# An antibody Fv against a DUF465 protein

The target was a DUF465 domain-containing protein from Bacillota: MDNQLYNQIKAVHEQYIKEQNRLEDEIDRLRREIVCLDNEDEIEALNKLVRIDDIKRKMVVEFIHSLDKIVEQ

The starting antibody Fv was: VH: QVQLQQSGPRLVRPSQTLSLTCAISGDSVSNGESIWSWIRQSPSRGLEWLGRTAYFSTWVNEYAVSVKSRITVNPDTSRNQFTLQLNSVTPEDTALYYCARSDIEIAPHAFDYWGQGTLVTVSS VL: QSALTQPASVSGSPGQSITISCTGTSSTLGDKTIVTWYQQHPDKAPKVLLYYVSKRPSGVSSRFSGSKSGNTASLTISGLQAEDQADYHCSSVDSSNQLVFGGGTKLTVL

Predicted starting complex, target first:
Amino acid sequence: MDNQLYNQIKAVHEQYIKEQNRLEDEIDRLRREIVCLDNEDEIEALNKLVRIDDIKRKMVVEFIHSLDKIVEQ
Amino acid sequence: QVQLQQSGPRLVRPSQTLSLTCAISGDSVSNGESIWSWIRQSPSRGLEWLGRTAYFSTWVNEYAVSVKSRITVNPDTSRNQFTLQLNSVTPEDTALYYCARSDIEIAPHAFDYWGQGTLVTVSS
Amino acid sequence: QSALTQPASVSGSPGQSITISCTGTSSTLGDKTIVTWYQQHPDKAPKVLLYYVSKRPSGVSSRFSGSKSGNTASLTISGLQAEDQADYHCSSVDSSNQLVFGGGTKLTVL
Repeated sequence: MDNQLYNQIKAVHEQYIKEQNRLEDEIDRLRREIVCLDNEDEIEALNKLVRIDDIKRKMVVEFIHSLDKIVEQ
Repeated sequence: QVQLQQSGPRLVRPSQTLSLTCAISGDSVSNGESIWSWIRQSPSRGLEWLGRTAYFSTWVNEYAVSVKSRITVNPDTSRNQFTLQLNSVTPEDTALYYCARSDIEIAPHAFDYWGQGTLVTVSS
Repeated sequence: QSALTQPASVSGSPGQSITISCTGTSSTLGDKTIVTWYQQHPDKAPKVLLYYVSKRPSGVSSRFSGSKSGNTASLTISGLQAEDQADYHCSSVDSSNQLVFGGGTKLTVL
């Protein structure tokens, strides 16, 4: 593998790891807020945001997994 | 199929610490979608929520005001369980103790799975 | 005194409808406050009947329904059956993020 191409793949891999961490932190922040609420409409609004972030996180994790095989070689 | 199995002593002397364990199967104590609570029931007080723990990147605890100075809820990920510690007990702490789960995605304040119950007597 | 007030007992005959009330204040059972109902048979842990005032979990009969008006929530059991004889508890979350329960209602099926 060309060193320039490897370094570019490694940089994208690191960007996706940062995005995974950002999504996980946001989900945790939302859940901390949810457990303090007593209103169904507010709880459901935040749970919808959690569902969206979780879908994104799963997609990012799959992409990281594909790049793991390239970077570890 | 989530199951909660309780254990702990049934007789505790006044001023001592009440300690109960809730072992979890079919879920993880560190599952960020689950909240783990202790509830007790007595003829004089009915059902009474005591406290909870949940994992949101770190352990987040909330306790009932009536016991906040004496209670600790401790998760244990290696054994997949959580414990209740209630210090300085009096005969008024005599009750049937339950552990329970709620699911944040469904209803964070509704307990969908309960342990079998542990009757604890506080007496000299 | 419980944070939520329920009648100590109610009774009904098979086939009738009965209603169990749960009354709080604006801080314990306000206009938008969620309410959970539990059924508890003797020597058993409570079981969720309704959450969010009126939603039924999978496996709970449509004979159980819930409503709320002002500071009062109601559980209605239609087509009363012998197996409905149990204790019924309401719960909510107060304005201080404390889960609170009613005192419980014993339902007797005559």

Numbering is sequential along each chain. The site comprised two helical stretches of the target and the loop between them. One helix presented Ile34 and Val35 beside charged Asp28, Arg31 and Arg32, the loop ran from Leu37 to Asn39, and the other helix carried Glu40, Ile43, Asn47 and Arg51.

All structures and outcomes were computed, not measured in the laboratory. Each design was made from, and compared with, the best one so far, called the template.

## The heavy-chain loops over the helices

The first design changed heavy-chain Gly32 to Tyr and Phe56 to Leu, and it ranked far worse. Gly32 had only grazed target Arg31, whereas Phe56 had lain against target Asp28, Arg31, Arg32 and Val35. An aromatic ring suits such a surface of flat arginine groups and aliphatic carbons. The variant could not be placed reliably on the target, and either edit could have been responsible.

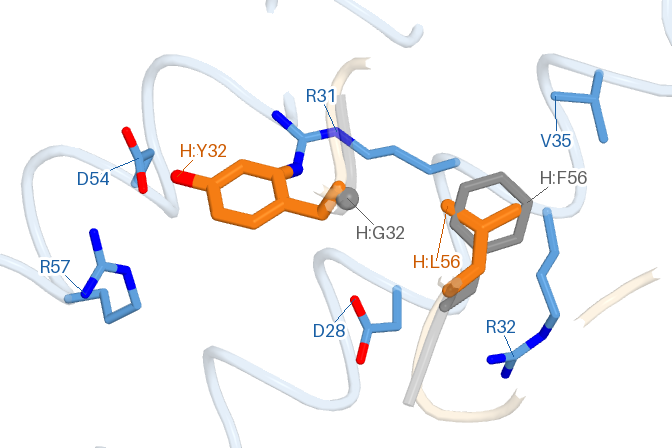
Heavy-chain Gly32 to Tyr and Phe56 to Leu, with old side chains gray, new ones orange, and target residues including Asp28, Arg31, Arg32 and Val35 blue. These views use one predicted model apiece and draw its polar contacts as dashes; the text goes by what most predictions agree on, which may be fewer bonds.

Changing heavy-chain Ile104 to Tyr made binding far less likely, by the model. The isoleucine, in CDR-H3, had nestled against target Arg31, Ile34 and Val35 while its backbone hydrogen-bonded to Asn47. No dependable complex emerged with tyrosine, suggesting that this patch preferred a compact aliphatic group to a long, polar-tipped ring.

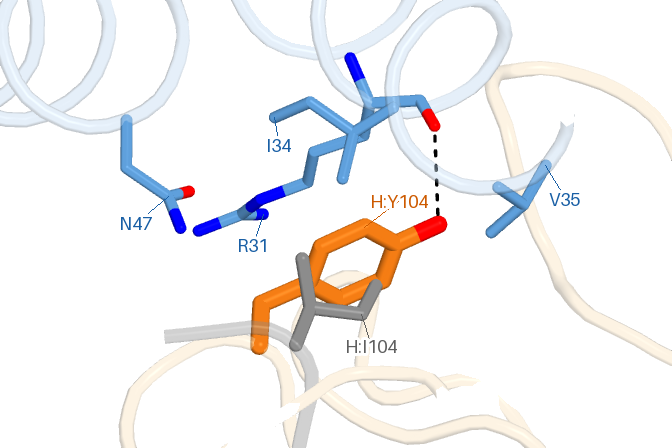
Heavy-chain Ile104 to Tyr, with target Arg31, Ile34, Val35 and Asn47.

## Around the target's connecting loop

With light-chain Lys32 changed to Asn, the design ranked far worse. This CDR-L1 lysine had made only marginal contact with target Asp38, and the variant's placement was uncertain. Losing a positive charge near the aspartate may have mattered, but the contacts alone did not explain so large a drop.

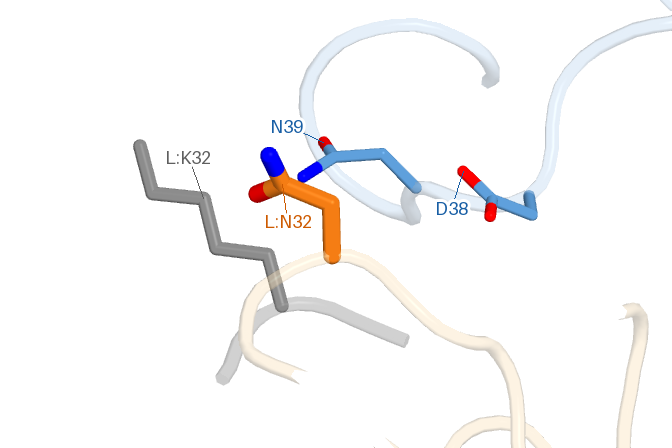
Light-chain Lys32 to Asn, overlaid on the template's pose beside target Asp38 and Asn39.

Heavy-chain Arg52 to Trp, together with heavy-chain His109 to Glu, ranked far below the template. Arg52 had hydrogen-bonded to the backbone of target Val35, and His109 had rested on that valine while bonding to the backbone of Leu37. Backbone carbonyls need well-placed donors, which glutamate lacks and a bulky tryptophan might not position. That explanation remained tentative, since the edits came together and yielded no trustworthy pose.

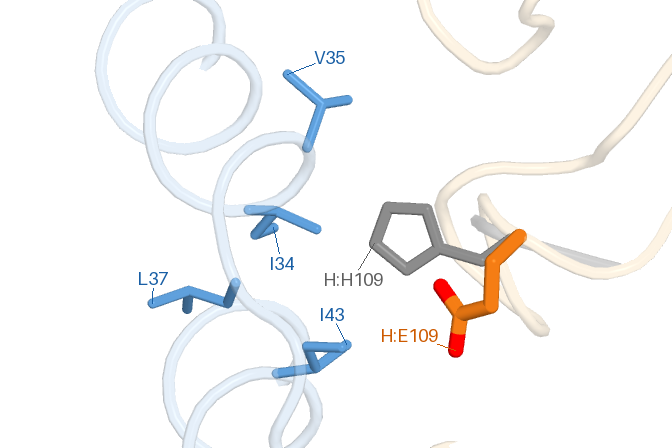
Heavy-chain His109 to Glu, overlaid on the template's pose with target Ile34, Val35, Leu37 and Ile43.

## The charged face at target Asp28, Arg31 and Arg32

Changing heavy-chain Val60 to Glu gave a design that ranked better and became the template. The valine, in CDR-H2, had scarcely reached target Arg32. Glutamate, longer and negatively charged, lay against the arginine and formed a salt bridge, the likely source of the gain. Nearby, heavy-chain Arg52 gained packing with target Val35, while heavy-chain Ser57 lost its packing with Asp28.

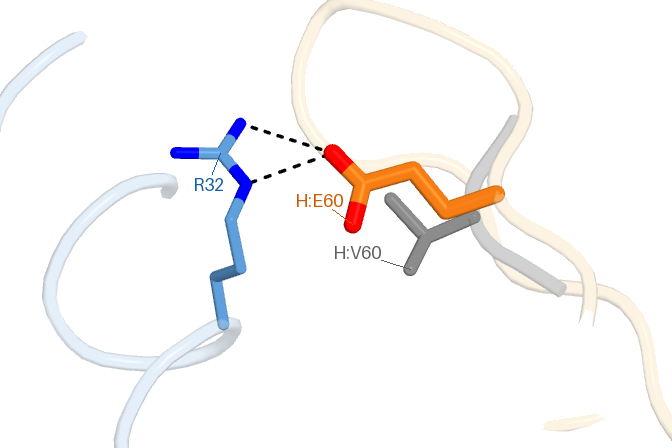
Heavy-chain Val60 to Glu, with target Arg32.

Heavy-chain Gly32 to Val ranked worse. The valine pressed against target Arg31, which glycine had hardly touched, so added contact brought no net benefit. Perhaps CDR-H1 needed the backbone freedom of glycine here.

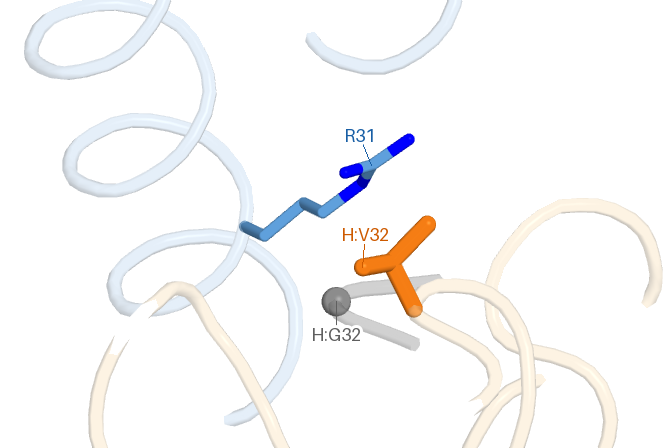
Heavy-chain Gly32 to Val, with target Arg31.

The ranking stayed about level when heavy-chain Ser57 was changed to Glu, and the edit was not kept. Serine had hydrogen-bonded to target Asp28 through both backbone and side chain. Glutamate retained the backbone bond and added packing, but brought its negative charge close to target Asp25 and Asp28. These effects may have cancelled.

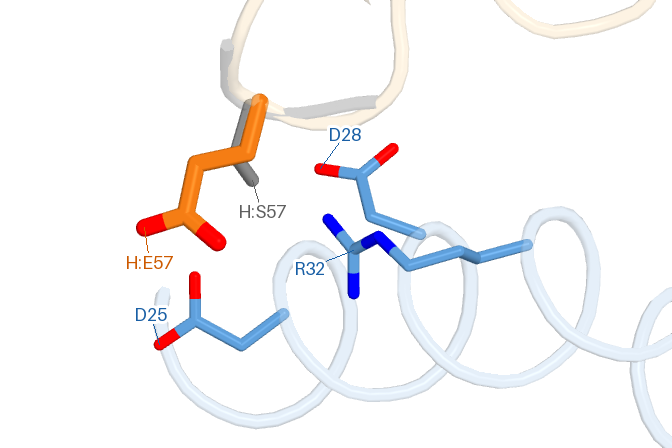
Heavy-chain Ser57 to Glu, with target Asp25, Asp28 and Arg32.

A design changing heavy-chain Gly32 to Asp was less likely to bind, by the model. Aspartate replaced glycine's faint contact with packing and a salt bridge to target Arg31, but also sat near the like-charged Asp28. Repulsion may have contributed, although neutral valine had ranked worse too, which pointed to a preference for glycine itself.

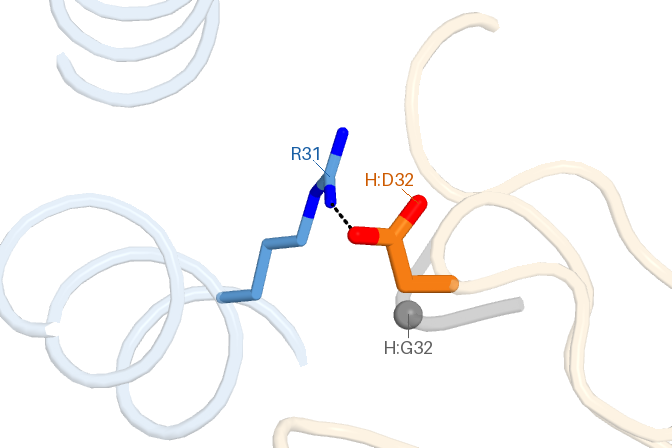
Heavy-chain Gly32 to Asp, with target Arg31.

Pairing heavy-chain Glu33 to Ile with heavy-chain Phe56 to Leu ranked far worse. Position 33 only brushed target Arg31 in both template and variant, and leucine kept the phenylalanine's partners. The clearer changes lay elsewhere: heavy-chain Glu60 lost its salt bridge to target Arg32, and heavy-chain Glu105 switched its bridge from target Arg51 to Arg31. The edits seemed to disturb the wider charge network, though their shares could not be separated.

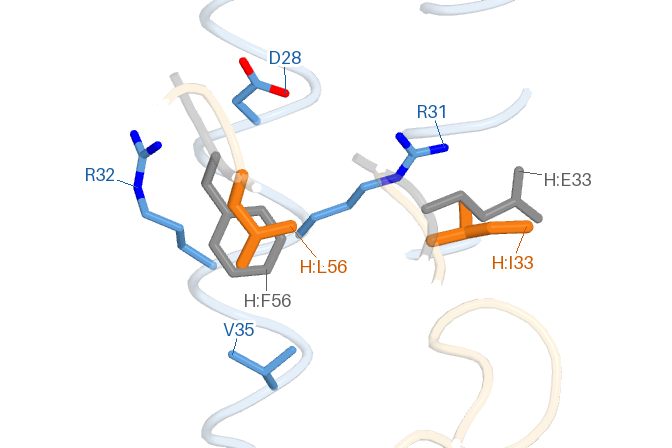
Heavy-chain Glu33 to Ile and Phe56 to Leu, with target Asp28, Arg31, Arg32 and Val35.

Heavy-chain Ser57 to Gly ranked better and was carried forward alongside Glu60. Glycine gave up the side-chain hydrogen bond to target Asp28 but kept the backbone one. Elsewhere, light-chain Thr33 gained a backbone-to-backbone hydrogen bond with target Asp38, and heavy-chain Arg52 ceased to pack against Val35. A smaller, more flexible residue may have let the Fv settle more favorably.

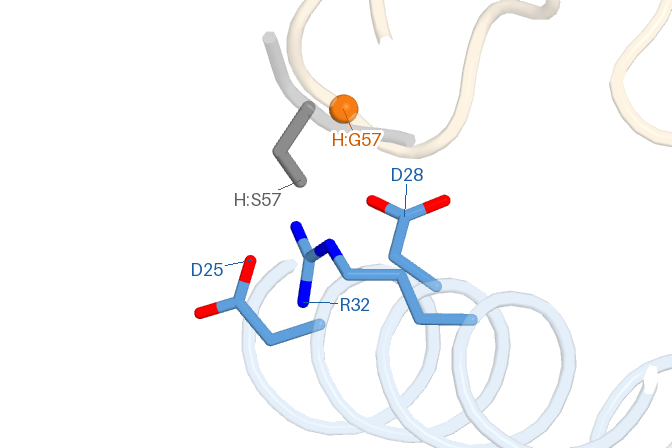
Heavy-chain Ser57 to Gly, with target Asp25, Asp28 and Arg32.

The next design changed heavy-chain Glu33 to Val and Gly57 back to Ser, and it ranked far worse. In this template Glu33 had formed a salt bridge with target Arg31, which valine could not replace. Serine bonded to target Asp28 through its side chain instead of the backbone, and heavy-chain Glu105 lost hold of target Arg51. Reversing a favorable edit probably compounded the loss of charge.

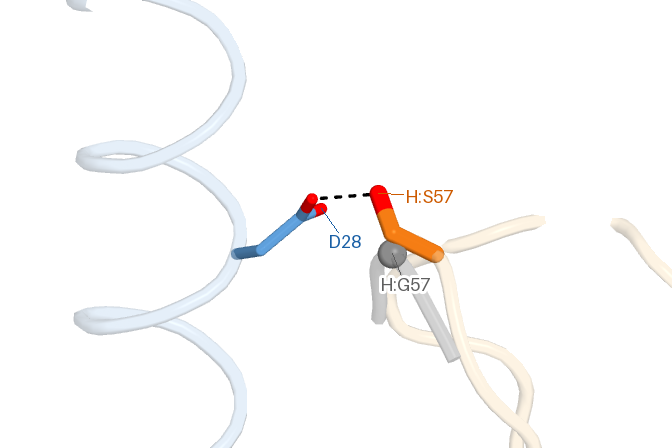
Heavy-chain Gly57 to Ser, with target Asp28.

## Across both helices and the loop

Heavy-chain Glu60 to Val, combined with light-chain Thr33 to Ser, was far less likely to bind, by the model. The Fv adopted a different pose, in which Val60 lay against target Tyr16 and Phe63 and the bridge from position 60 to Arg32 was gone. Thr33 had hydrogen-bonded to the target backbone at Asp38 and Glu40, whereas serine found no lasting partner. Anchors on both chains were thus lost, and neither edit could be blamed alone.

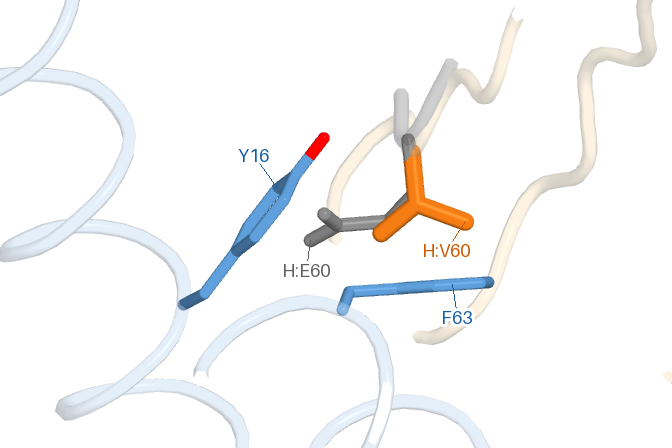
Heavy-chain Glu60 to Val, with the template overlaid on the new pose beside target Tyr16 and Phe63.

Changing heavy-chain Glu33 to Gln and Ile104 to Tyr gave a far worse rank. Glutamine kept glutamate's shape without its charge, and the salt bridge to target Arg31 disappeared. Tyrosine retained the isoleucine's contacts and added a hydrogen bond to the Arg31 backbone, while heavy-chain Phe56 drew away from target Asp28. Because this tyrosine had ranked far worse on its own, the cost of the glutamine remained unknown.

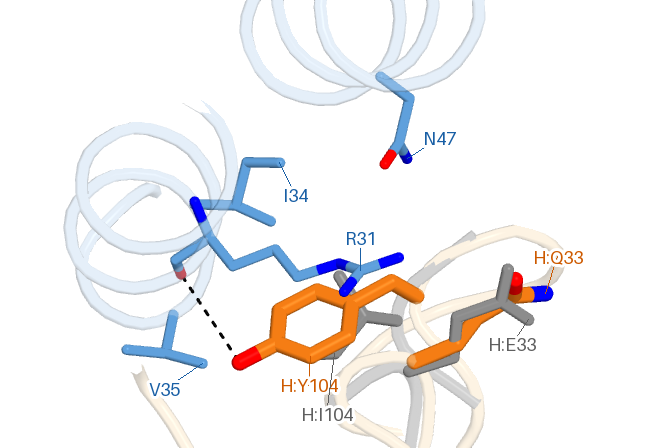
Heavy-chain Glu33 to Gln and Ile104 to Tyr, with target Arg31, Ile34, Val35 and Asn47.

Light-chain Gln98 to Glu left the rank essentially unchanged, so the template stood. Neither residue at this CDR-L3 position made sustained contact with the target. Other contacts shifted without net effect, including new heavy-chain packing against target Val35 and loss of the bridge between heavy-chain Glu33 and target Arg31.

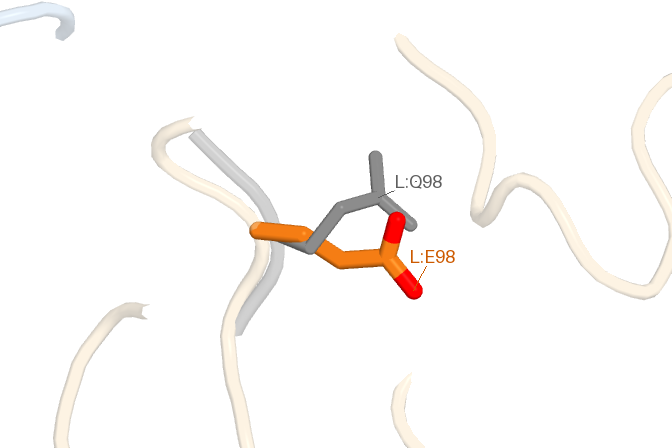
Light-chain Gln98 to Glu, with no target residue near enough to be drawn.

With heavy-chain Glu105 changed to Gln and light-chain Ile34 to Val, the design ranked better, and both edits entered the template. Glu105 had formed a salt bridge with target Arg51. Glutamine instead packed against and hydrogen-bonded to both Asn47 and Arg51, and also bonded to the Asn47 backbone. An amide can donate as well as accept hydrogen bonds, which may have suited this polar patch.

The shorter light-chain Val34 stayed against target Asp38 but no longer reached Ile43. Meanwhile, heavy-chain Ile35 gained contact with target Val35, as did heavy-chain Pro108 with target Ile34. The improvement could be credited only to the pair of edits.

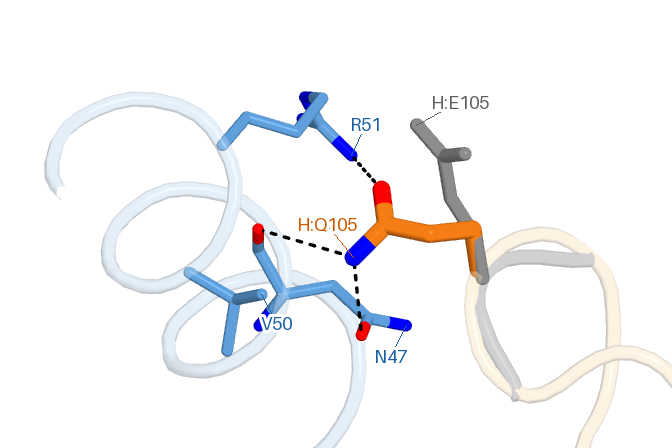
Heavy-chain Glu105 to Gln, with target Asn47, Val50 and Arg51.

Heavy-chain Ile104 to Val ranked about the same and was not adopted. Valine kept the contact with target Ile34 and the backbone bond to Asn47, but fell short of Arg31 and Val35. Neighboring heavy-chain Gln105 also lost its bond to the Asn47 backbone and its packing against Arg51. Taken with the tyrosine designs, this suggested that position 104 tolerated a smaller aliphatic group far more readily than a large ring.

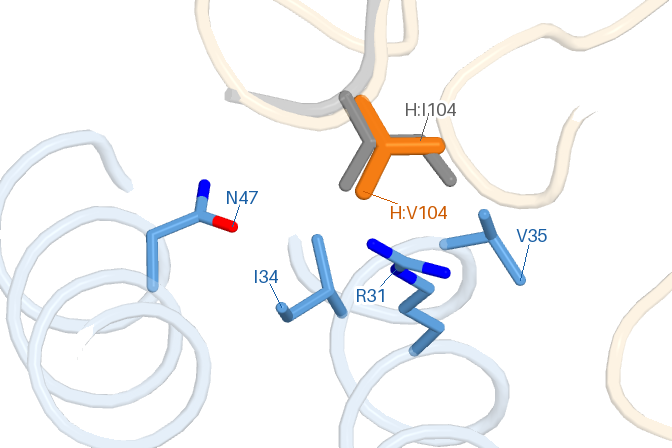
Heavy-chain Ile104 to Val, with target Arg31, Ile34, Val35 and Asn47.

## The whole interface

The best design carried heavy-chain Ser57 to Gly, Val60 to Glu and Glu105 to Gln, plus light-chain Ile34 to Val. It ranked far better than the start, and its interface was predicted with confidence.

Its sequence was: VH: QVQLQQSGPRLVRPSQTLSLTCAISGDSVSNGESIWSWIRQSPSRGLEWLGRTAYFGTWENEYAVSVKSRITVNPDTSRNQFTLQLNSVTPEDTALYYCARSDIQIAPHAFDYWGQGTLVTVSS VL: QSALTQPASVSGSPGQSITISCTGTSSTLGDKTVVTWYQQHPDKAPKVLLYYVSKRPSGVSSRFSGSKSGNTASLTISGLQAEDQADYHCSSVDSSNQLVFGGGTKLTVL

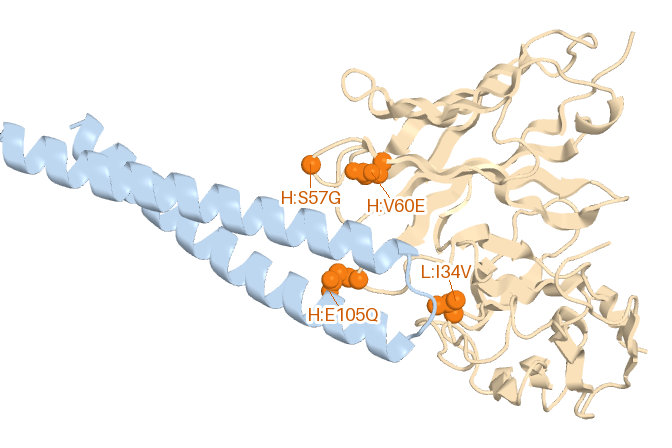
The final complex, with the target pale blue, the Fv pale orange, and side chains that differ from the start as orange spheres.

The predictions favored a nonpolar center over target Ile34 and Val35, with isoleucine or valine at heavy-chain 104 and Phe56 retained nearby, although the need for that ring was never tested alone. Around this center, acidic heavy-chain Glu33 and Glu60 met target Arg31 and Arg32, and glycine was preferred at heavy-chain 32 and 57. Heavy-chain Gln105, facing target Asn47 and Arg51, was favored in combination with light-chain Val34.

At the connecting loop, heavy-chain His109 and light-chain Thr33 supplied hydrogen bonds to the target backbone, while light-chain Lys32 and Lys55 complemented target Asp38 and Glu40. The predictions argued against tyrosine at heavy-chain 104, added side chains at heavy-chain 32, and removal of the charges facing target Arg32, Asp38 and, less certainly, Arg31.